# Design review: a minibinder for a putative phage metallopeptidase domain-containing protein from Thermoprotei

Target sequence: MIKYVRSRDGEDLLRDIVIILGLDYINLDRVRVVYSYGAKSKAIARIWAVPKIVIETFNLEPLYVIELVSERFDRLSNEDKIKVMIHEILHIPYKFSGGLRAHGRKVNSREVNKLYKKYIKLKEKRI

Starting binder, 64 residues: QKELEKELEKLAKKLKKSYEKNGGKFTDEPFILLKQIAEVIAKIEKDPEAAEAYKAIFVILFEQ

Predicted complex (target, then binder):
Amino acid sequence: MIKYVRSRDGEDLLRDIVIILGLDYINLDRVRVVYSYGAKSKAIARIWAVPKIVIETFNLEPLYVIELVSERFDRLSNEDKIKVMIHEILHIPYKFSGGLRAHGRKVNSREVNKLYKKYIKLKEKRI
Amino acid sequence: QKELEKELEKLAKKLKKSYEKNGGKFTDEPFILLKQIAEVIAKIEKDPEAAEAYKAIFVILFEQ
């Protein structure tokens, strides 16, 4: 059985990345981060969108949960943790319109690395 | 599958009625219906881990 626990550290990291990179389209009140324990997935992290049927039934704005697979995520360096989080953030559509972007032109390792370098550069200027 | 999508629509209608009957709260029957929706969506997506993930997500997001 998979256990999910809200990740305060993960939400702090999400907020920091979104603010530093100026990703203004992301509504931080509508994205949560959790740790999972006992997941069988090979992924290090996964983003979940609240299903369209639920969104439409209650006329909700989009809602997301980023799952950090503790068994794989906790071992990562700080650099890799940031890159993994950026990767999950990239799945959120521009204008916060709902659903998930697939891997491809806008969600890939090249885009993650570009944003990571920007994040580090901008964060160093703040110090 | 078409049958699963029809079941999903039926459950969503039941959920909305139950939610309204329970004073706009996701407790008791509405929450049971959300869990049933999670199971149907996982079948449609052909993702065996998704049912438990959606159930946990609904608790995190909708429990008051």

The site was largely hydrophobic. The binder's first two helices and their connecting loop met a target helix bearing Ile53, Val54, Thr57 and Phe58. Its third helix crossed the target's strands at Tyr4, Trp48 and Val65, beside a polar edge formed by target Lys40, Ser41 and Arg46. All structures and outcomes here were computed, not measured, and real binding may differ.

## p.Phe26Ile

Following p.Phe26Ile, the target was predicted to be bound better than by the starting binder. Both side chains reached target Phe58 from the binder's first loop, but with isoleucine, binder Leu34 touched it too. The smaller residue may have allowed closer packing. This mutant became the working design.

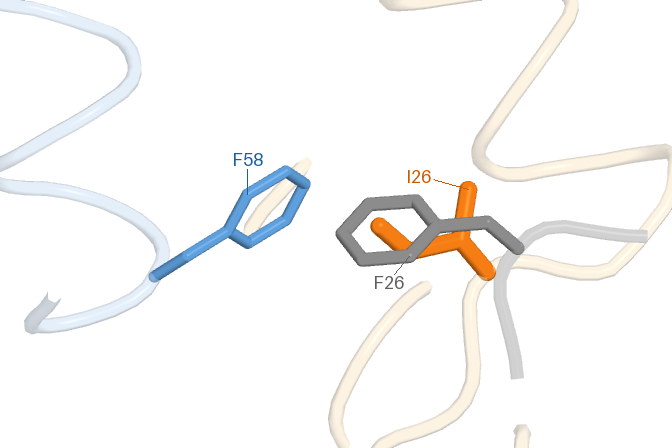
p.Phe26Ile beside target Phe58, with the old side chain gray, the new one orange and target residues blue. Only one of the repeated predictions is pictured each time, with dashes for its possible hydrogen bonds; the text counts only contacts that most of the models share.

## p.Phe58Tyr

The p.Phe58Tyr mutant's predicted affinity decreased sharply. In helix 3, the binder's phenylalanine had rested against target Pro51 and Val54. Tyrosine only grazed them, and binder Phe62 lost target Val54. The added hydroxyl probably suited this nonpolar patch poorly, and phenylalanine stayed.

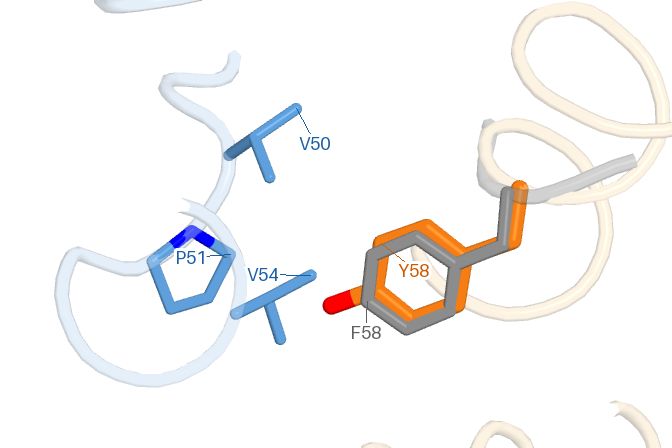
p.Phe58Tyr with target Val50, Pro51 and Val54.

## p.Lys16Arg

In the modelled complex, p.Lys16Arg bound about as favorably as the working design. Arginine in helix 1 leaned on target Thr57, which lysine had scarcely reached, but the fuller contact brought no evident benefit. Lysine stayed.

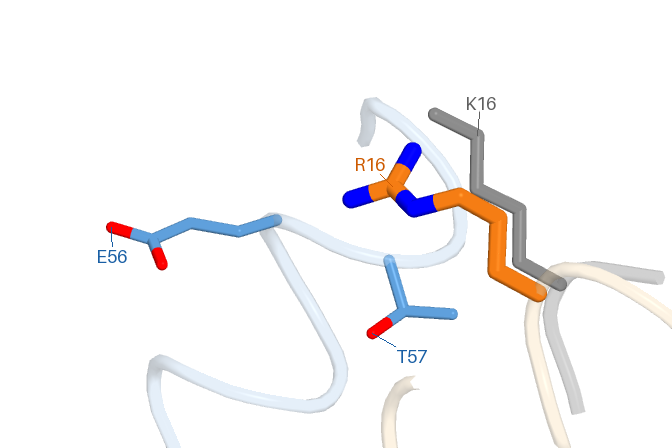
p.Lys16Arg with target Glu56 and Thr57.

## p.Leu34Ser/p.Ala56Val

This pair was a large predicted regression and was dropped. Binder Leu34 in helix 2 had covered target Val54 and Phe58, whereas serine made no lasting contact. In helix 3, valine met target Tyr4 as alanine had. The binder shifted, and its Ile26 lost target Phe58. Losing the hydrophobic leucine seemed the likelier cause, though it was not isolated.

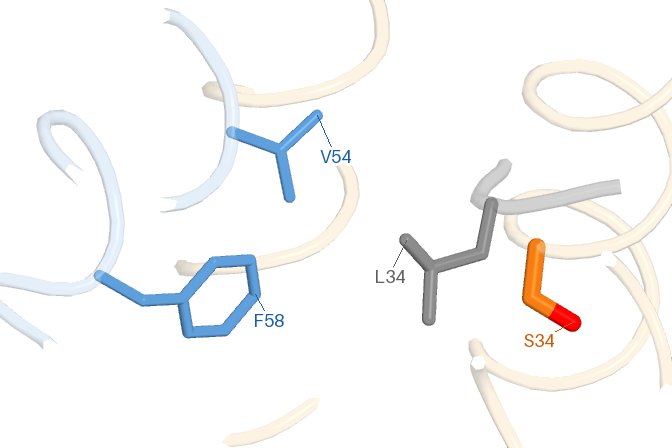
p.Leu34Ser with target Val54 and Phe58.

## p.Glu52Ala

Following p.Glu52Ala, the target was expected to be bound about as well as before. Both side chains merely brushed target Tyr4 from helix 3, suggesting that the charge mattered little. The working design kept glutamate.

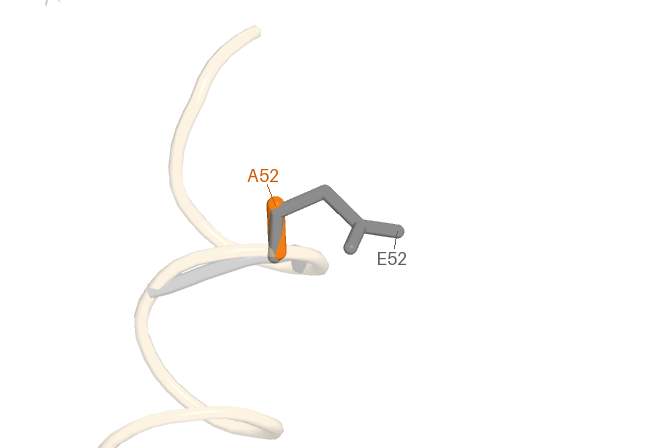
p.Glu52Ala, with no target residue near enough to draw.

## p.Pro30Thr/p.Ala56Met

This mutant's computed affinity increased, and it became the working design. Threonine in helix 2 reached target Phe58, where proline had made no stable contact. Methionine kept alanine's contact with target Tyr4 and extended to Val65. Binder Glu49 gained contacts with target Ile2, Ala39 and the Lys40 backbone, although some hydrophobic contacts elsewhere lapsed. Either replacement could have helped by covering more nonpolar surface.

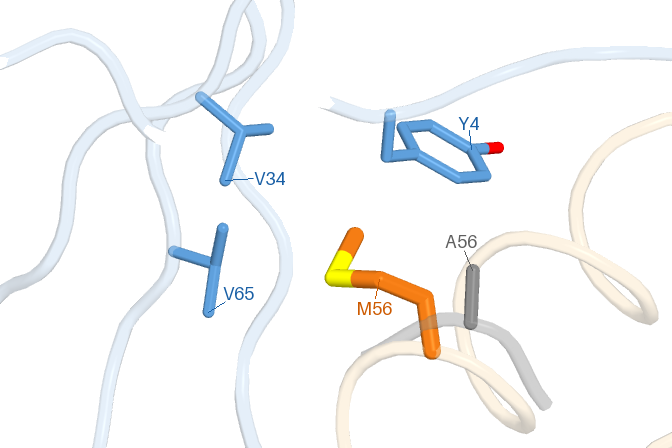
p.Ala56Met with target Tyr4, Val34 and Val65.

## p.Leu15His/p.Tyr19His

In the modelled complex, this mutant bound far less favorably than the working design and was discarded. Both helix 1 positions still touched target Phe58, and position 15 still met target Thr57, so the contacts did not explain the decline. Histidines may have been too polar for this surface.

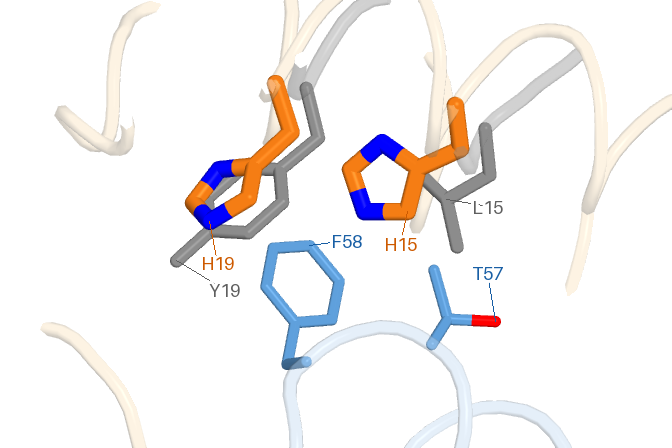
p.Leu15His/p.Tyr19His with target Thr57 and Phe58.

## p.Leu34Phe/p.Phe62Val

The pair was a predicted regression and was not kept. Binder position 34 traded target Val54 for Phe58. In helix 3, valine lost the contacts that binder Phe62 had made with target Phe58 and Leu60, presumably for lack of reach. Either change could have been responsible.

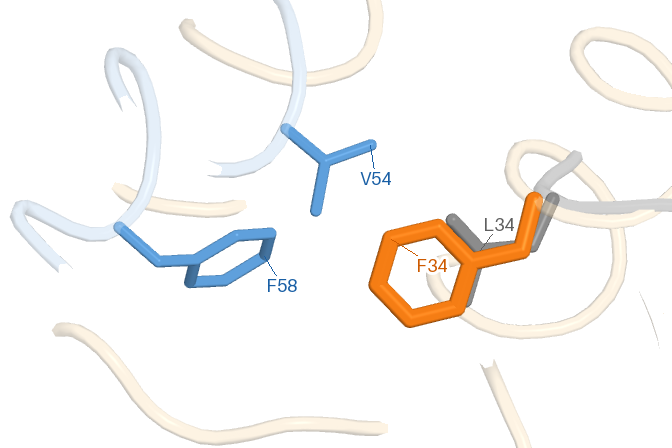
p.Leu34Phe with target Val54 and Phe58.

## p.Ile26Asn/p.Glu45Ile

Following these replacements, predicted binding was far worse, and neither was retained. Binder Ile26 by then only skimmed target Phe58, and asparagine had no consistent partner. Position 45 in helix 2 had none before or after. Helix 1 contacts rearranged and binder Leu34 lost target Val54, suggesting an indirect effect on how the helices sat.

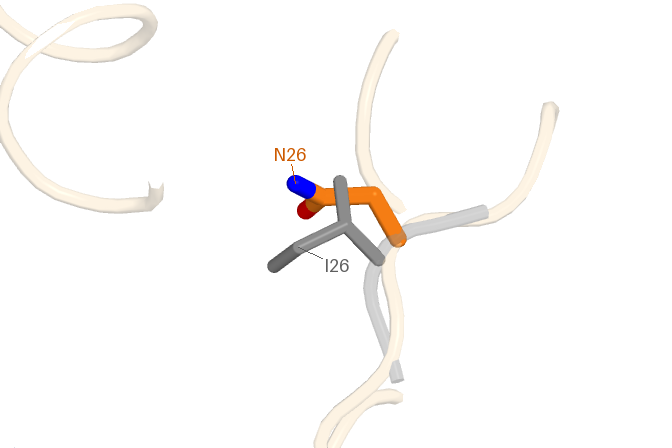
p.Ile26Asn, with the old binder overlaid on the new pose and no target residue near enough to draw.

## p.Lys16Arg/p.Ala50Gly

This mutant's predicted affinity was roughly maintained. Arginine again reached target Thr57. Glycine in helix 3 gave up most of alanine's contact with target Trp48, while binder Asp47 gained contact with that ring, perhaps compensating. The working design stood.

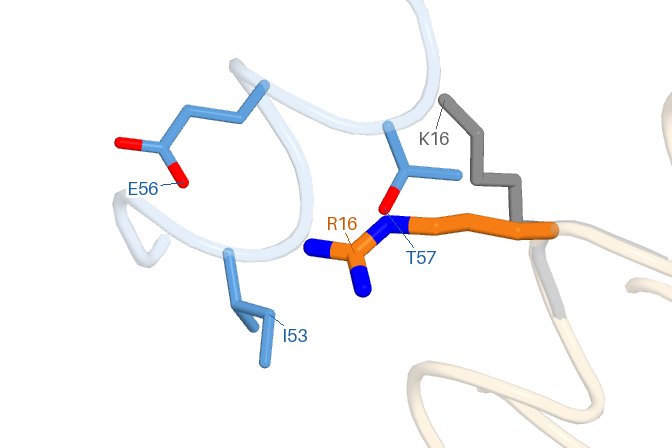
p.Lys16Arg with target Ile53, Glu56 and Thr57.

## p.Glu45Asp/p.Asp47Glu

In the modelled complex, this mutant bound about as favorably as the working design and was not adopted. Position 45 still did not engage the target. In the binder's second loop, glutamate lost Asp47's salt bridge to target Arg46, but binder Glu49 formed one, so one acid apparently stood in for another.

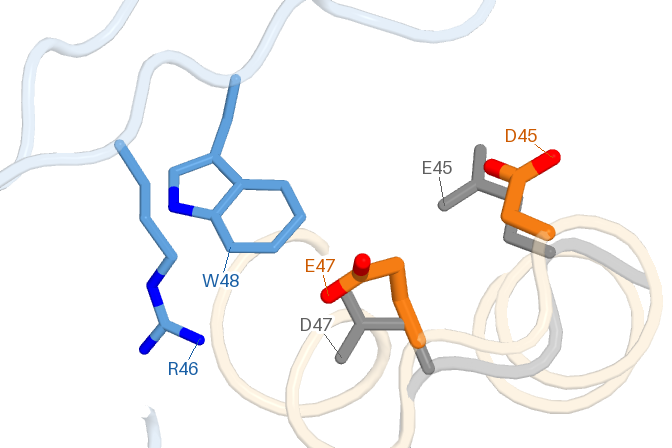
p.Glu45Asp/p.Asp47Glu with target Arg46 and Trp48.

## p.Tyr19Lys/p.Tyr54Arg

This pair was a severe predicted regression and was rejected. Binder Tyr19 had lain against target Phe58, and binder Tyr54 in helix 3 against target Trp48 and Pro51. The mutant could not be placed reliably, leaving its contacts unknown. Exchanging aromatic rings for charges plausibly disrupted one or both patches.

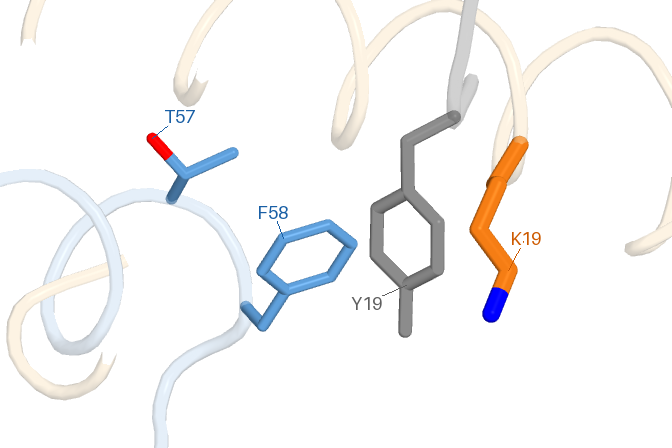
p.Tyr19Lys, overlaid on the earlier design's pose, with target Thr57 and Phe58.

## p.Tyr19Ile/p.Ile37Leu

Following these replacements, the target was expected to be bound worse than by the working design, which stood. Isoleucine preserved tyrosine's contact with target Phe58, and leucine in helix 2 added one with target Ile53. The contacts thus gave no explanation, though position 19 may have preferred tyrosine's broad ring.

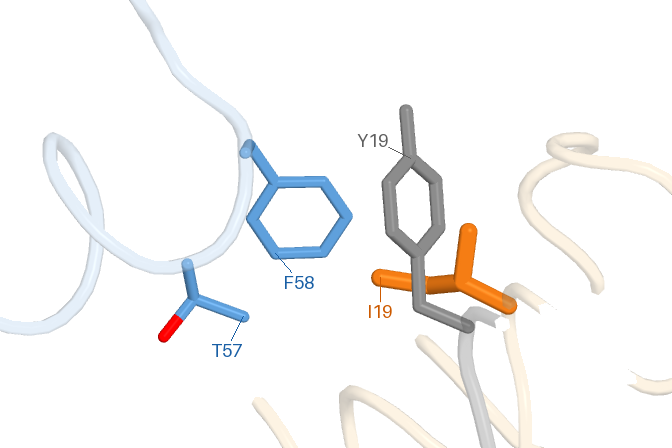
p.Tyr19Ile with target Thr57 and Phe58.

## p.Leu8Val/p.Glu45Lys

This mutant's computed affinity was about unchanged. Valine in helix 1 met target Ile53 as leucine had. Position 45 still lacked a target partner, which may explain why reversing its charge was tolerated. Neither replacement was carried forward.

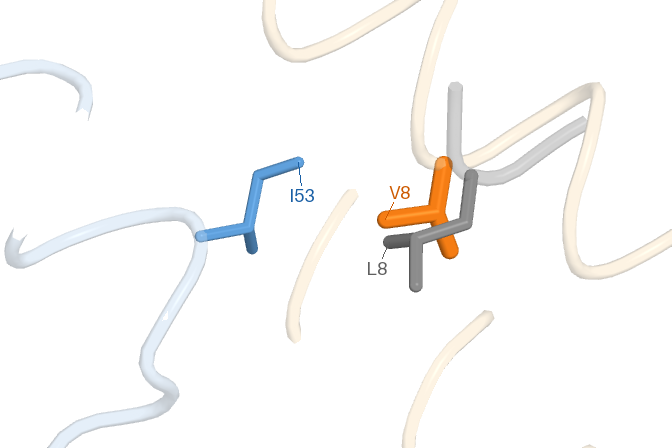
p.Leu8Val with target Ile53.

## p.Glu52Met/p.Ile57Tyr

In the modelled complex, this mutant bound much less favorably and was set aside. Methionine, like glutamate, made only glancing contact. Binder Ile57 in helix 3 had sat among target Trp48, Val50 and Val65. Tyrosine added target Ala49 and Leu63, with hydrogen bonds to the Val50 and Leu63 backbones. However, binder Leu34, Glu49 and Leu61 lost contacts, so the larger ring may have disturbed the surrounding fit.

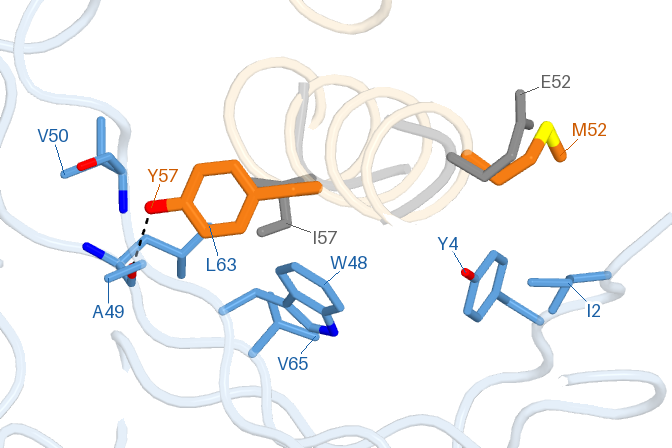
p.Glu52Met/p.Ile57Tyr with target residues including Tyr4, Trp48, Val50, Leu63 and Val65.

## p.Leu15Ala/p.Glu63Asp

This pair was a predicted improvement and became the working design. Alanine kept leucine's contact with target Phe58 but released Thr57, which binder Lys16 took up. Binder Leu34 moved from target Val54 to Phe58, and binder Glu49 formed a salt bridge with target Arg46. Neither acid at position 63, in the binder's tail, engaged the target. Reduced bulk at position 15 may have let helix 1 settle, but it was not tested alone.

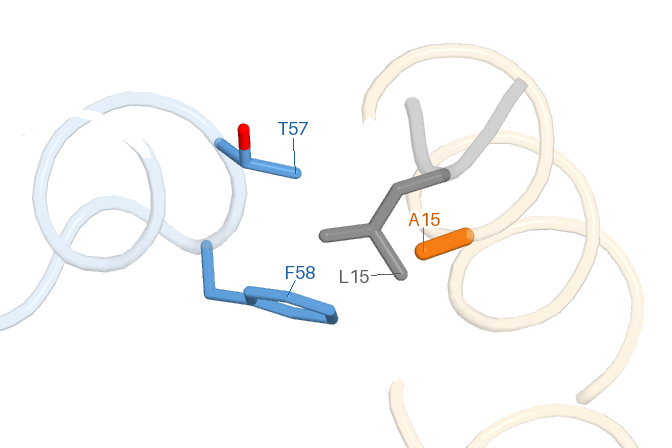
p.Leu15Ala with target Thr57 and Phe58.

## p.Ala53Gly

The p.Ala53Gly mutant's predicted affinity decreased, so alanine stayed. Its methyl group in helix 3 had pressed on target Trp48, which glycine hardly reached. Nearby binder residues gained contacts, but Glu49 lost those with target Ala39, Ser41 and Arg46. Poorer packing and a more flexible helix were both plausible causes.

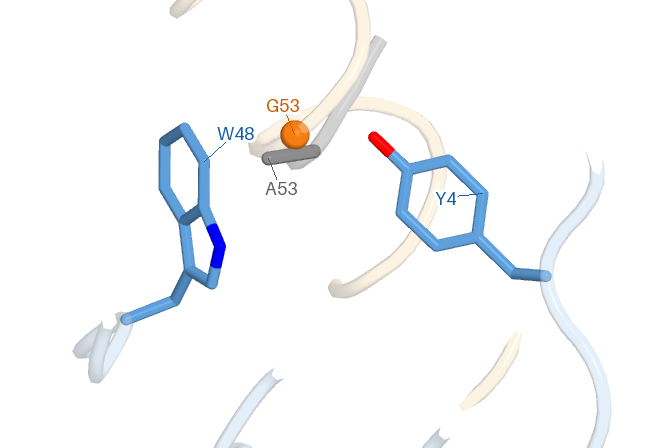
p.Ala53Gly with target Tyr4 and Trp48.

## The resulting design and the target's preferences

The best design carried p.Leu15Ala/p.Phe26Ile/p.Pro30Thr/p.Ala56Met/p.Glu63Asp. It was predicted to bind far better than the starting binder, with a confidently modelled interface.

Final sequence: QKELEKELEKLAKKAKKSYEKNGGKITDETFILLKQIAEVIAKIEKDPEAAEAYKMIFVILFDQ

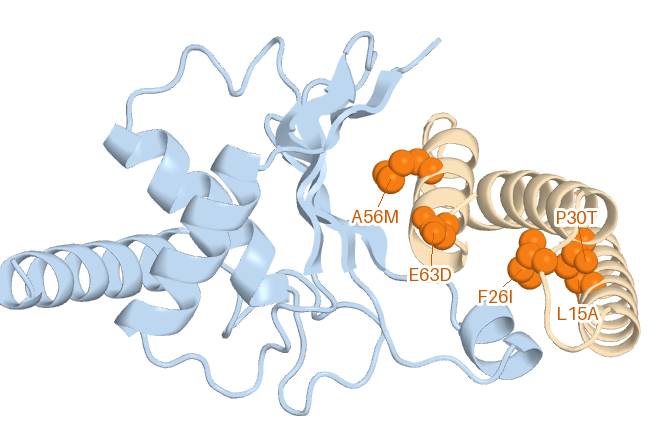
The final complex, with the target pale blue, the binder pale orange and side chains that differ from the start as orange spheres.

The predictions favored surrounding target Phe58 with a mostly nonpolar group of binder residues: Ala15, Tyr19, Ile26, Thr30 and Leu34. Of these, only Ile26 had its benefit isolated. Every mutant lacking Tyr19 or Leu34 fared worse, though each carried a second replacement.

Along binder helix 3, they favored small Ala53 and aromatic Tyr54 against target Trp48, and phenylalanine at position 58 against target Pro51 and Val54. Long, flexible Met56 and branched Ile57 covered the target's strands, while binder Phe62 reached target Phe58 and Leu60. At the polar edge, the binder's acidic Asp47 and Glu49 paired with target Arg46.

The predictions disfavored tyrosine at binder position 58 and glycine at 53. Less certainly, because the replacements were paired, they disfavored histidine at 15, strongly polar or charged residues at 19, 26, 34 and 54, a bulky ring at 57 and a short side chain at 62. Overall, they favored well-fitted nonpolar side chains over simply adding contacts.